Side-chain swaps in a nanobody against YlbF

The starting design is a nanobody modelled against the helical face of YlbF, a cell fate regulator from Alicyclobacillus. All structures and outcomes here are computed predictions, and none has been tested in the laboratory.

Target sequence: MDRNQLLVQASELADLIAESEEAAAYREAQARLAANREASALLRQFRELREQVGEFQARKVPPLHYRHLLEQADALLSELHRIPDVQSFEMAEKRLNDLLDAVTARLSAAIAEPPQNV

Starting nanobody: QVQLQESGGGVVGPGGSLRLACAFSGRSFNPVIMAWFRQTPGEERDFVAAIGSNGRNLSYGDFVEGRFTITRDNAKNTVNLQMNFLKPEDTADYYCAAEAQVGLLKYKRYWGQGTQVTVSS

Residues are numbered sequentially along each chain, not by an antibody scheme. The nanobody's CDR3 loop sets Leu104, Leu105 and Tyr107 against a largely nonpolar patch of the target, while its Glu99 forms a salt bridge with target Arg50. CDR1 and CDR2 lie along the helix carrying target Arg47, Glu51 and Glu55, and the framework meets target Ala58, Arg59 and Lys60. Each candidate makes one swap in the parent sequence, meaning the best design so far, and is compared with it.

1. Q: Leu104 in the binder's CDR3 rests against target Leu33, Leu43 and Phe89. Can swapping leucine 104 to alanine be regarded as beneficial for engaging the target? A: No, it is predicted to be highly detrimental, and the parent sequence stays. The binder can no longer be placed reliably. Alanine's methyl group is probably too short to fill the nonpolar space that leucine occupies.

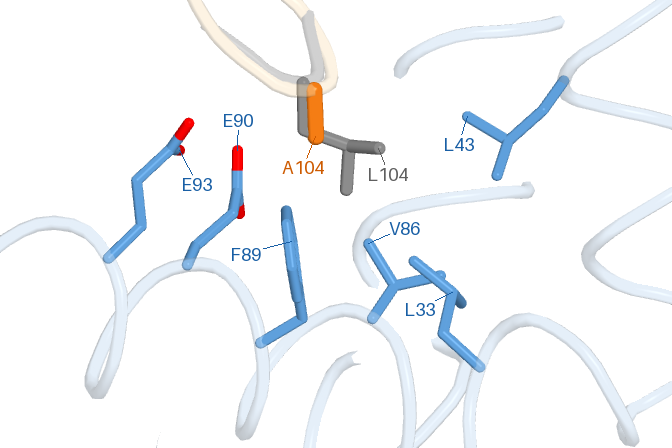
Leucine 104 to alanine near target Leu33, Leu43 and Phe89, with the old side chain gray, the new one orange and target residues blue. Only one of the repeated predictions is pictured each time, with dashes for its possible hydrogen bonds; the text follows the consensus of the predictions, so the two can differ.

2. Q: Arg27 in CDR1 only grazes target Leu100. What is the expected binding outcome of arginine 27 to lysine? A: Probably unchanged binding, so the swap is not kept. Lysine makes no lasting contact with the target. It preserves a long, positively charged side chain, and there seems to be little contact to lose.

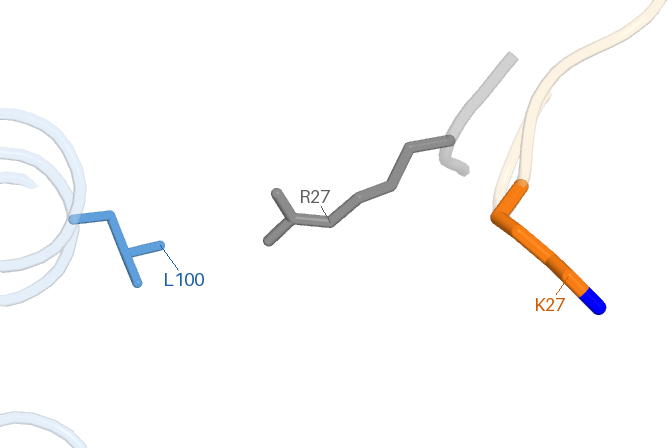
Arginine 27 to lysine, with target Leu100.

3. Q: Tyr107 in CDR3 lies against target Phe46 and Arg50. Will tyrosine 107 to tryptophan let the binder engage the target more strongly? A: No, less strongly by prediction, and tyrosine stays. The modelled complex becomes uncertain. Both residues are aromatic, so the larger double ring may simply fit this space poorly.

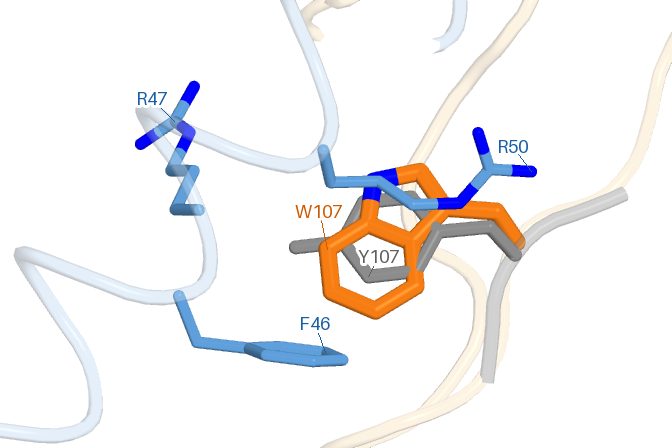
Tyrosine 107 to tryptophan, with target Phe46, Arg47 and Arg50.

4. Q: Gly52 in CDR2 just brushes target Glu51. Is the glycine 52 to serine version a better binder than the parent sequence? A: No, they are predicted to be on par, and glycine stays. Serine touches Glu51 and hydrogen bonds to it. Binder Pro31 gains a backbone hydrogen bond to target Arg47 and binder Leu104 reaches target Glu90, but binder Ile33 loses target Gly54. These changes may offset one another; new contacts need not add up to a gain.

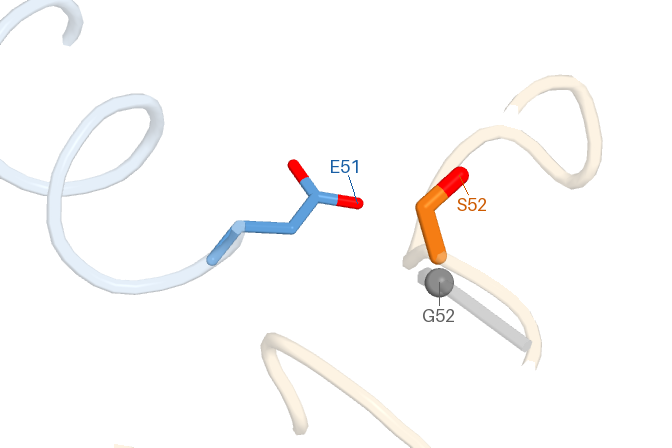
Glycine 52 to serine, with target Glu51.

5. Q: Val32 in CDR1 leans on target Arg47. Can valine 32 to aspartate be considered beneficial? A: No, it is predicted to be detrimental and is dropped. No dependable binding arrangement emerges. A salt bridge to Arg47 looks plausible on paper, but target Glu51 is also close, and a charge may be costly where valine offers nonpolar contact.

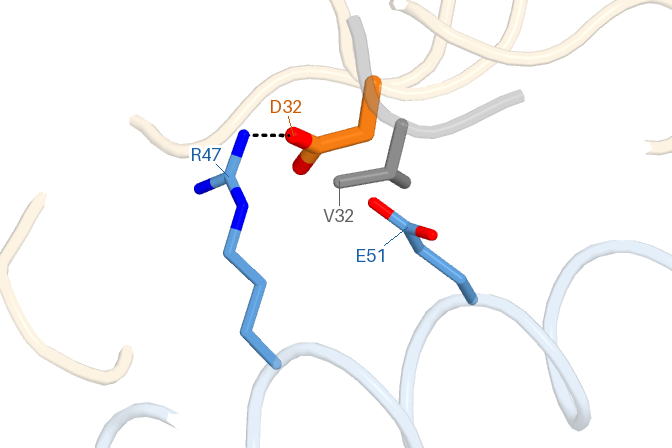
Valine 32 to aspartate, with target Arg47 and Glu51.

6. Q: Leu105 in CDR3 nestles among target Phe46, Leu77, Leu80 and His81. What binding outcome is expected from leucine 105 to tryptophan? A: Probably greatly diminished binding, so leucine stays. The binder's position becomes unclear. Tryptophan is hydrophobic, but likely too bulky for a pocket lined so closely by target side chains.

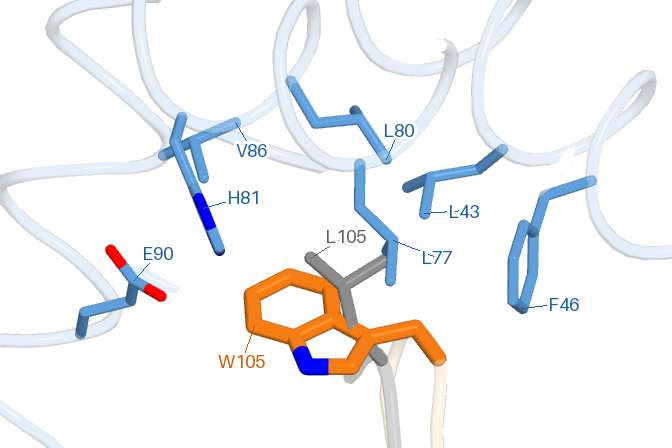
Leucine 105 to tryptophan, with target Phe46, Leu77, Leu80 and His81.

7. Q: Back at the binder's Val32, which touches target Arg47, will valine 32 to arginine strengthen engagement? A: No, weaker engagement is predicted, and the parent sequence stands. Again there is no trustworthy model of the complex. Both charges fare worse than valine, which suggests that this spot, beside oppositely charged target residues, suits a compact, neutral side chain.

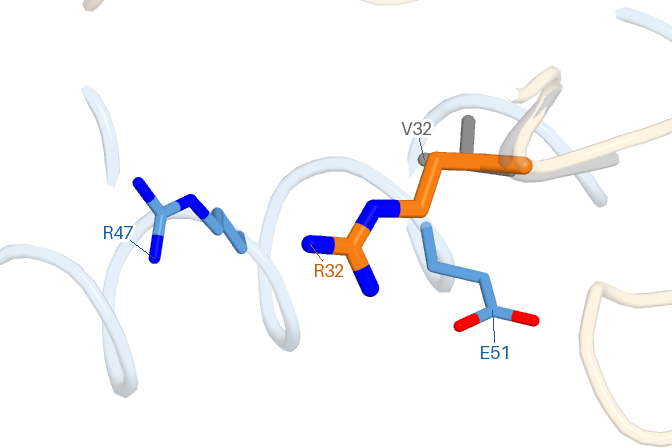
Valine 32 to arginine, with target Arg47 and Glu51.

8. Q: Phe29 in CDR1 has no consistent contact with the target. Does phenylalanine 29 to arginine make a better binder than the parent sequence? A: Yes, it is the better binder by prediction and becomes the new parent sequence. Arginine makes no consistent contact either. Binder Leu104 now touches target Glu90, but it also does so in candidate 4, without benefit. The contacts do not explain the gain, which may come indirectly through loop shape or overall charge.

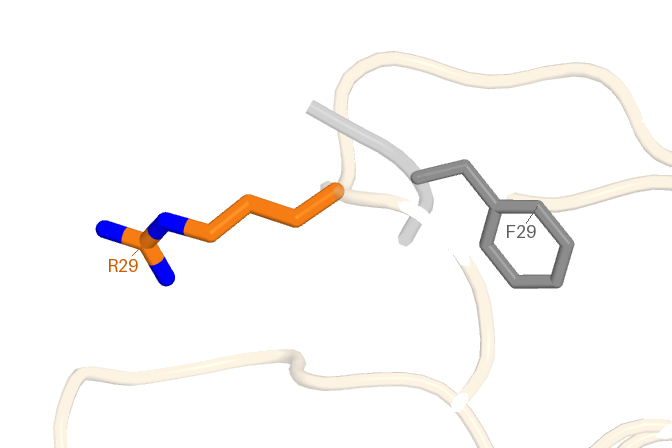
Phenylalanine 29 to arginine, with the old binder overlaid on the new pose and no target residue near enough to draw.

9. Q: The binder's Leu104 now contacts target Leu33, Leu43, Phe89 and Glu90. Can leucine 104 to lysine be regarded as beneficial? A: No, it is predicted to be very detrimental and is discarded. The binder finds no convincing placement. Despite the glutamate nearby, the site is mostly nonpolar, and burying a charged amino group there is probably expensive.

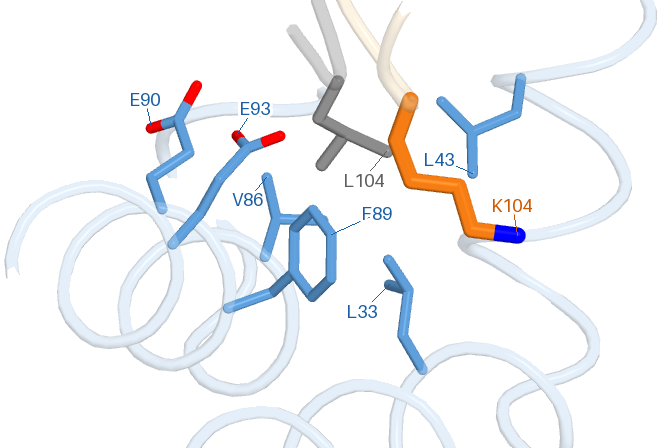
Leucine 104 to lysine, with target Leu33, Leu43, Phe89 and Glu90.

10. Q: The binder's Leu105 still sits among target Phe46, Leu77, Leu80 and His81. What is the expected outcome of leucine 105 to phenylalanine? A: Probably diminished binding, and leucine is retained. How the pair fits together is left in doubt. The setback is milder than with tryptophan in the earlier parent sequence, consistent with a pocket that prefers a branched aliphatic chain to a broad, rigid ring.

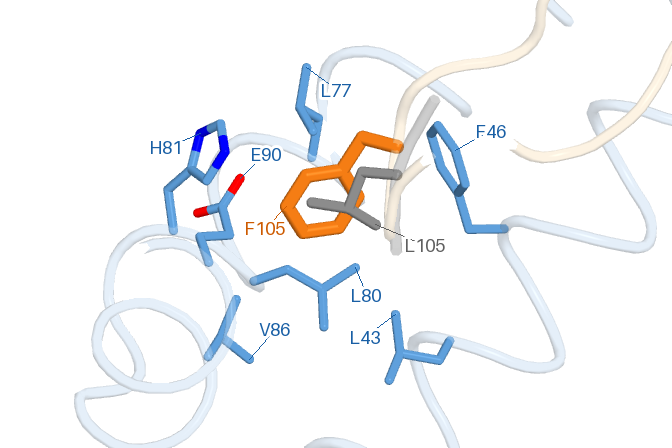
Leucine 105 to phenylalanine, with target Phe46, Leu77, Leu80 and His81.

11. Q: Gly103 in CDR3 makes only glancing contact with target Glu93. Will glycine 103 to threonine let the binder engage more strongly? A: Yes, much more strongly by prediction, and the swap joins Arg29 in the parent sequence. Threonine settles against Glu93, while binder Leu104 gives up its contact with target Glu90. The new side chain adds contact surface, and replacing flexible glycine may also steady the loop just ahead of the two leucines.

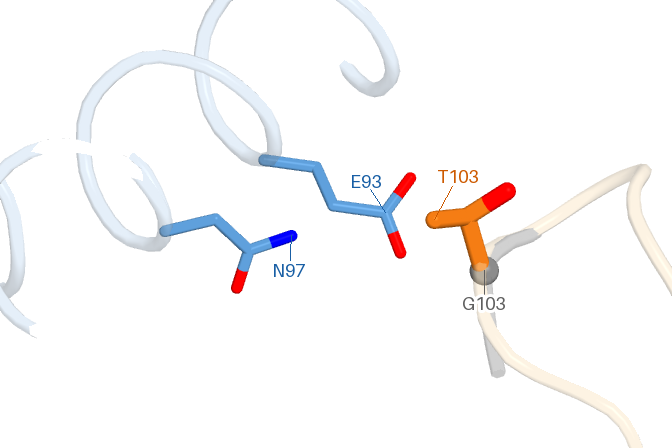
Glycine 103 to threonine, with target Glu93 and Asn97.

12. Q: Asn30 in CDR1 has a backbone hydrogen bond to target Arg47. Is the asparagine 30 to arginine version a better binder than the parent sequence? A: No, it is predicted to be a poorer binder and is set aside. The backbone bond survives, so lost contacts do not account for the result. Repulsion between the new positive charge and Arg47 is one possibility.

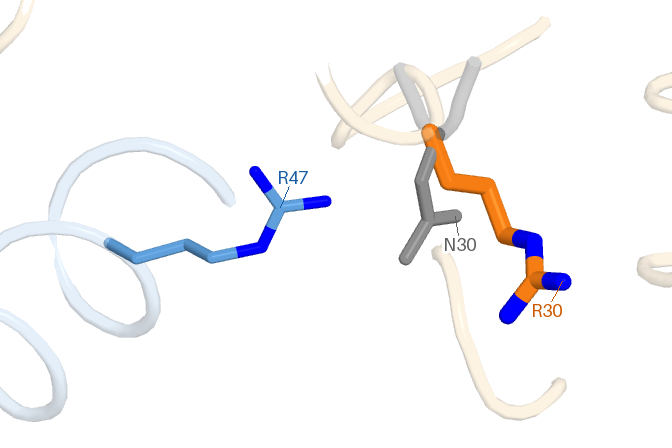
Asparagine 30 to arginine, with target Arg47.

13. Q: Arg109 in CDR3 rests on target Gln57. Can arginine 109 to isoleucine be counted as beneficial? A: No, it is predicted to be detrimental, so arginine stays. Isoleucine hardly reaches Gln57. A shorter, purely nonpolar side chain is probably a poorer partner for this polar part of the target.

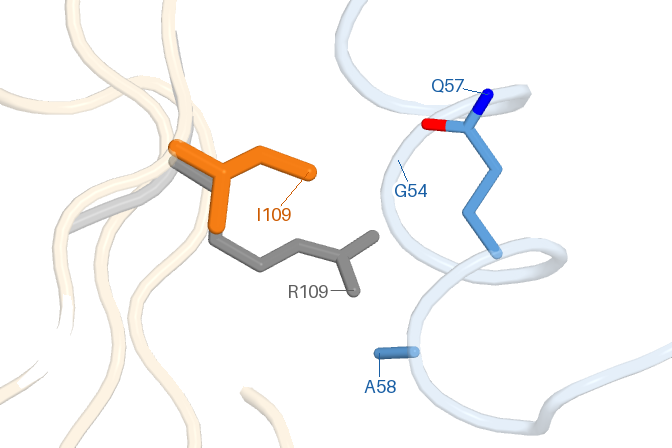
Arginine 109 to isoleucine, with target Gly54, Gln57 and Ala58.

14. Q: With Thr103 beside it, the binder's Leu104 contacts target Leu33, Leu43 and Phe89 and has a backbone hydrogen bond to target Glu93. What is the expected outcome of leucine 104 to alanine in this setting? A: Probably much diminished binding, and leucine stays. As in candidate 1, no reliable complex is modelled. The gains carried forward apparently cannot make up for emptying this nonpolar site.

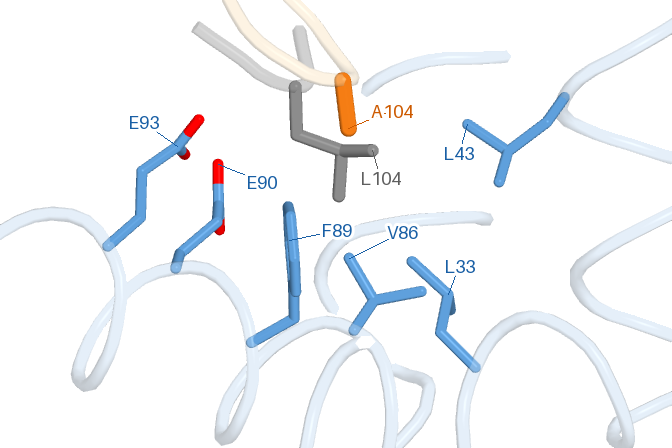
Leucine 104 to alanine, with target Leu33, Leu43, Phe89 and Glu93.

15. Q: Given those same contacts for the binder's Leu104, will leucine 104 to tryptophan give stronger engagement? A: No, far weaker engagement is predicted, and the swap is not kept. The binder's placement is again uncertain. Smaller, charged and larger replacements all do badly, so the site seems to need both leucine's nonpolar character and roughly its size.

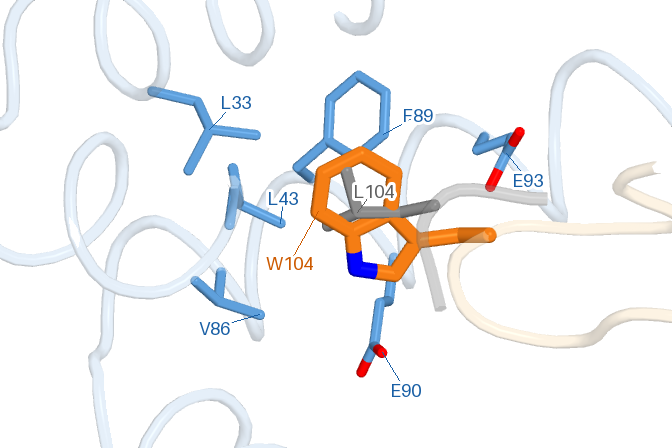
Leucine 104 to tryptophan, with target Leu33, Leu43, Phe89 and Glu93.

16. Q: In the current parent sequence, the binder's Arg27 hydrogen bonds to target Asn97. Does arginine 27 to isoleucine yield a better binder? A: No, a poorer one is predicted, and arginine remains. Isoleucine has no stable contact with the target, and binder Arg109 loses target Gln57. Lysine is tolerated in candidate 2, though in a different parent sequence, so a long polar or positive side chain may be what this position needs.

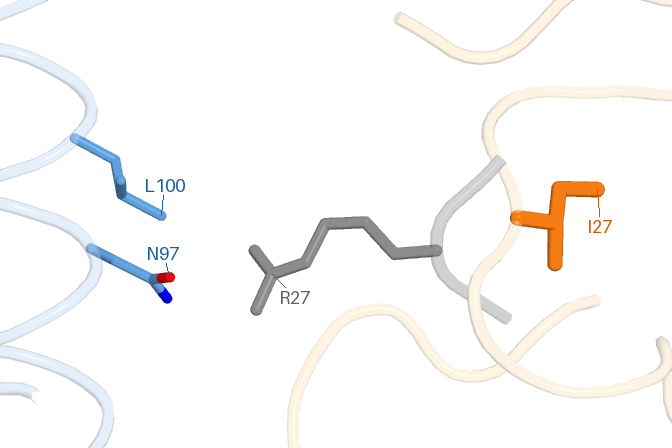
Arginine 27 to isoleucine, with target Asn97 and Leu100.

17. Q: Asn57 in CDR2 hydrogen bonds to target Glu51 and touches target Glu55. Can asparagine 57 to arginine be regarded as beneficial? A: Yes, it is predicted to be beneficial and enters the parent sequence. Arginine forms salt bridges with target Glu48 and Glu51 and lies along Glu51 and Gln52. Binder Ser59 loses its hydrogen bond to target Glu55, and binder Arg109 leaves target Gln57. Matching a long, positive side chain to this acidic stretch of helix likely outweighs those losses.

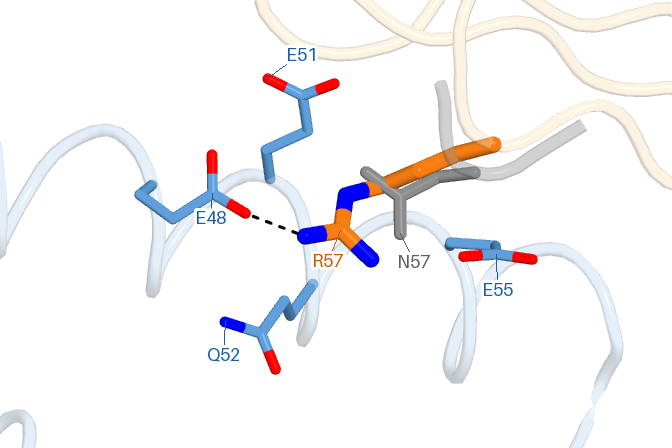
Asparagine 57 to arginine, with target Glu48, Glu51, Gln52 and Glu55.

18. Q: The binder's Tyr107 still lies against target Phe46 and Arg50. What binding outcome is expected from tyrosine 107 to lysine? A: Probably sharply diminished binding, so tyrosine stays. The complex cannot be modelled with any assurance. Lysine removes the ring and brings a positive charge toward Arg50. Taken with the tryptophan result, this suggests a site suited to an uncharged ring of tyrosine's size.

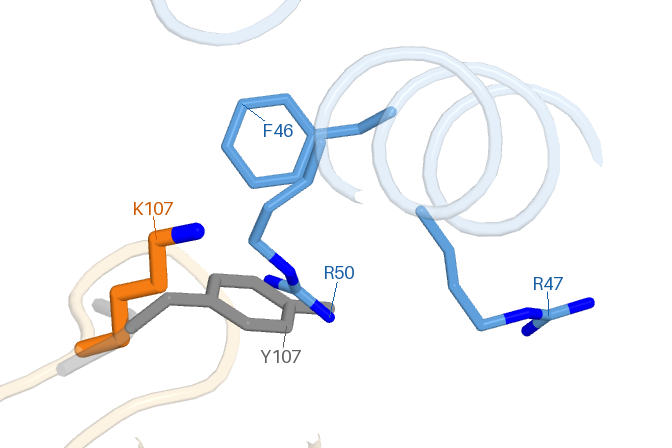
Tyrosine 107 to lysine, with target Phe46, Arg47 and Arg50.

19. Q: The binder's Arg57 pairs with target Glu48 and Glu51 and touches target Gln52. Will arginine 57 to threonine let the binder engage more strongly? A: No, much less strongly by prediction, and arginine is retained. Threonine makes no lasting target contact, although binder Leu58 now touches target Glu55. It probably lacks the reach and the charge to engage the glutamates.

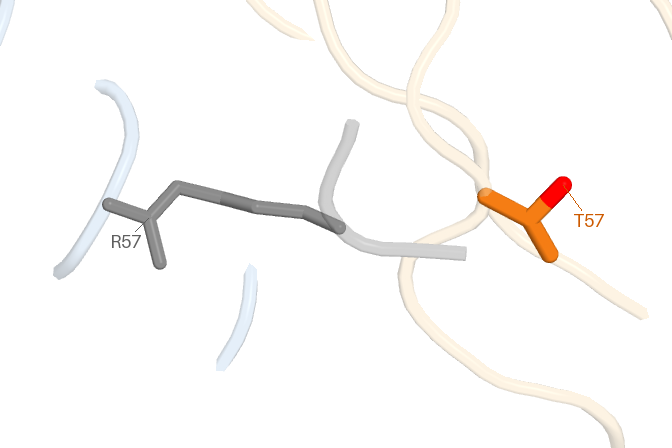
Arginine 57 to threonine, with the old binder overlaid on the new pose and no target residue near enough to draw.

The best design overall is candidate 17, which carries phenylalanine 29 to arginine, glycine 103 to threonine and asparagine 57 to arginine. It is predicted to bind far better than the starting design, and its interface is modelled with confidence.

Final nanobody: QVQLQESGGGVVGPGGSLRLACAFSGRSRNPVIMAWFRQTPGEERDFVAAIGSNGRRLSYGDFVEGRFTITRDNAKNTVNLQMNFLKPEDTADYYCAAEAQVTLLKYKRYWGQGTQVTVSS

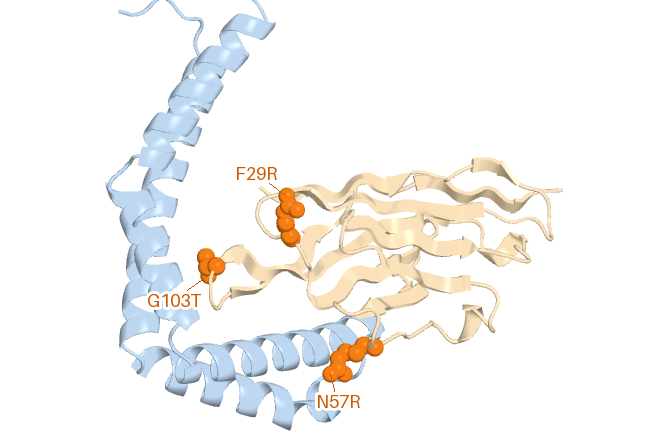
The whole final complex, with the target pale blue, the binder pale orange and the side chains that differ from the start as orange spheres.

Above all, the predictions favor a well-fitted hydrophobic anchor in CDR3. Binder position 104 wants leucine against target Leu33, Leu43 and Phe89, and position 105 wants leucine among target Phe46, Leu77, Leu80 and His81. Position 107 wants tyrosine beside target Phe46 and Arg50. Next to this anchor, threonine is strongly preferred to glycine at binder position 103, facing target Glu93.

Around the anchor, the predictions favor charge matched to its surroundings. Arginine suits binder position 57, where it reaches target Glu48 and Glu51, while compact, neutral valine suits position 32 beside target Arg47. Arginine is also preferred to isoleucine at binder positions 27 and 109, and to phenylalanine at 29, the last for no clear structural reason. Binder Ile33, Ser53, Glu99 and the framework contacts persist but are never varied, so their importance is untested.

The swaps that the predictions advise against are larger rings at binder positions 104, 105 or 107, alanine at 104, lysine at 104 or 107, either charge at 32, arginine at 30, and a short side chain in place of arginine at 57.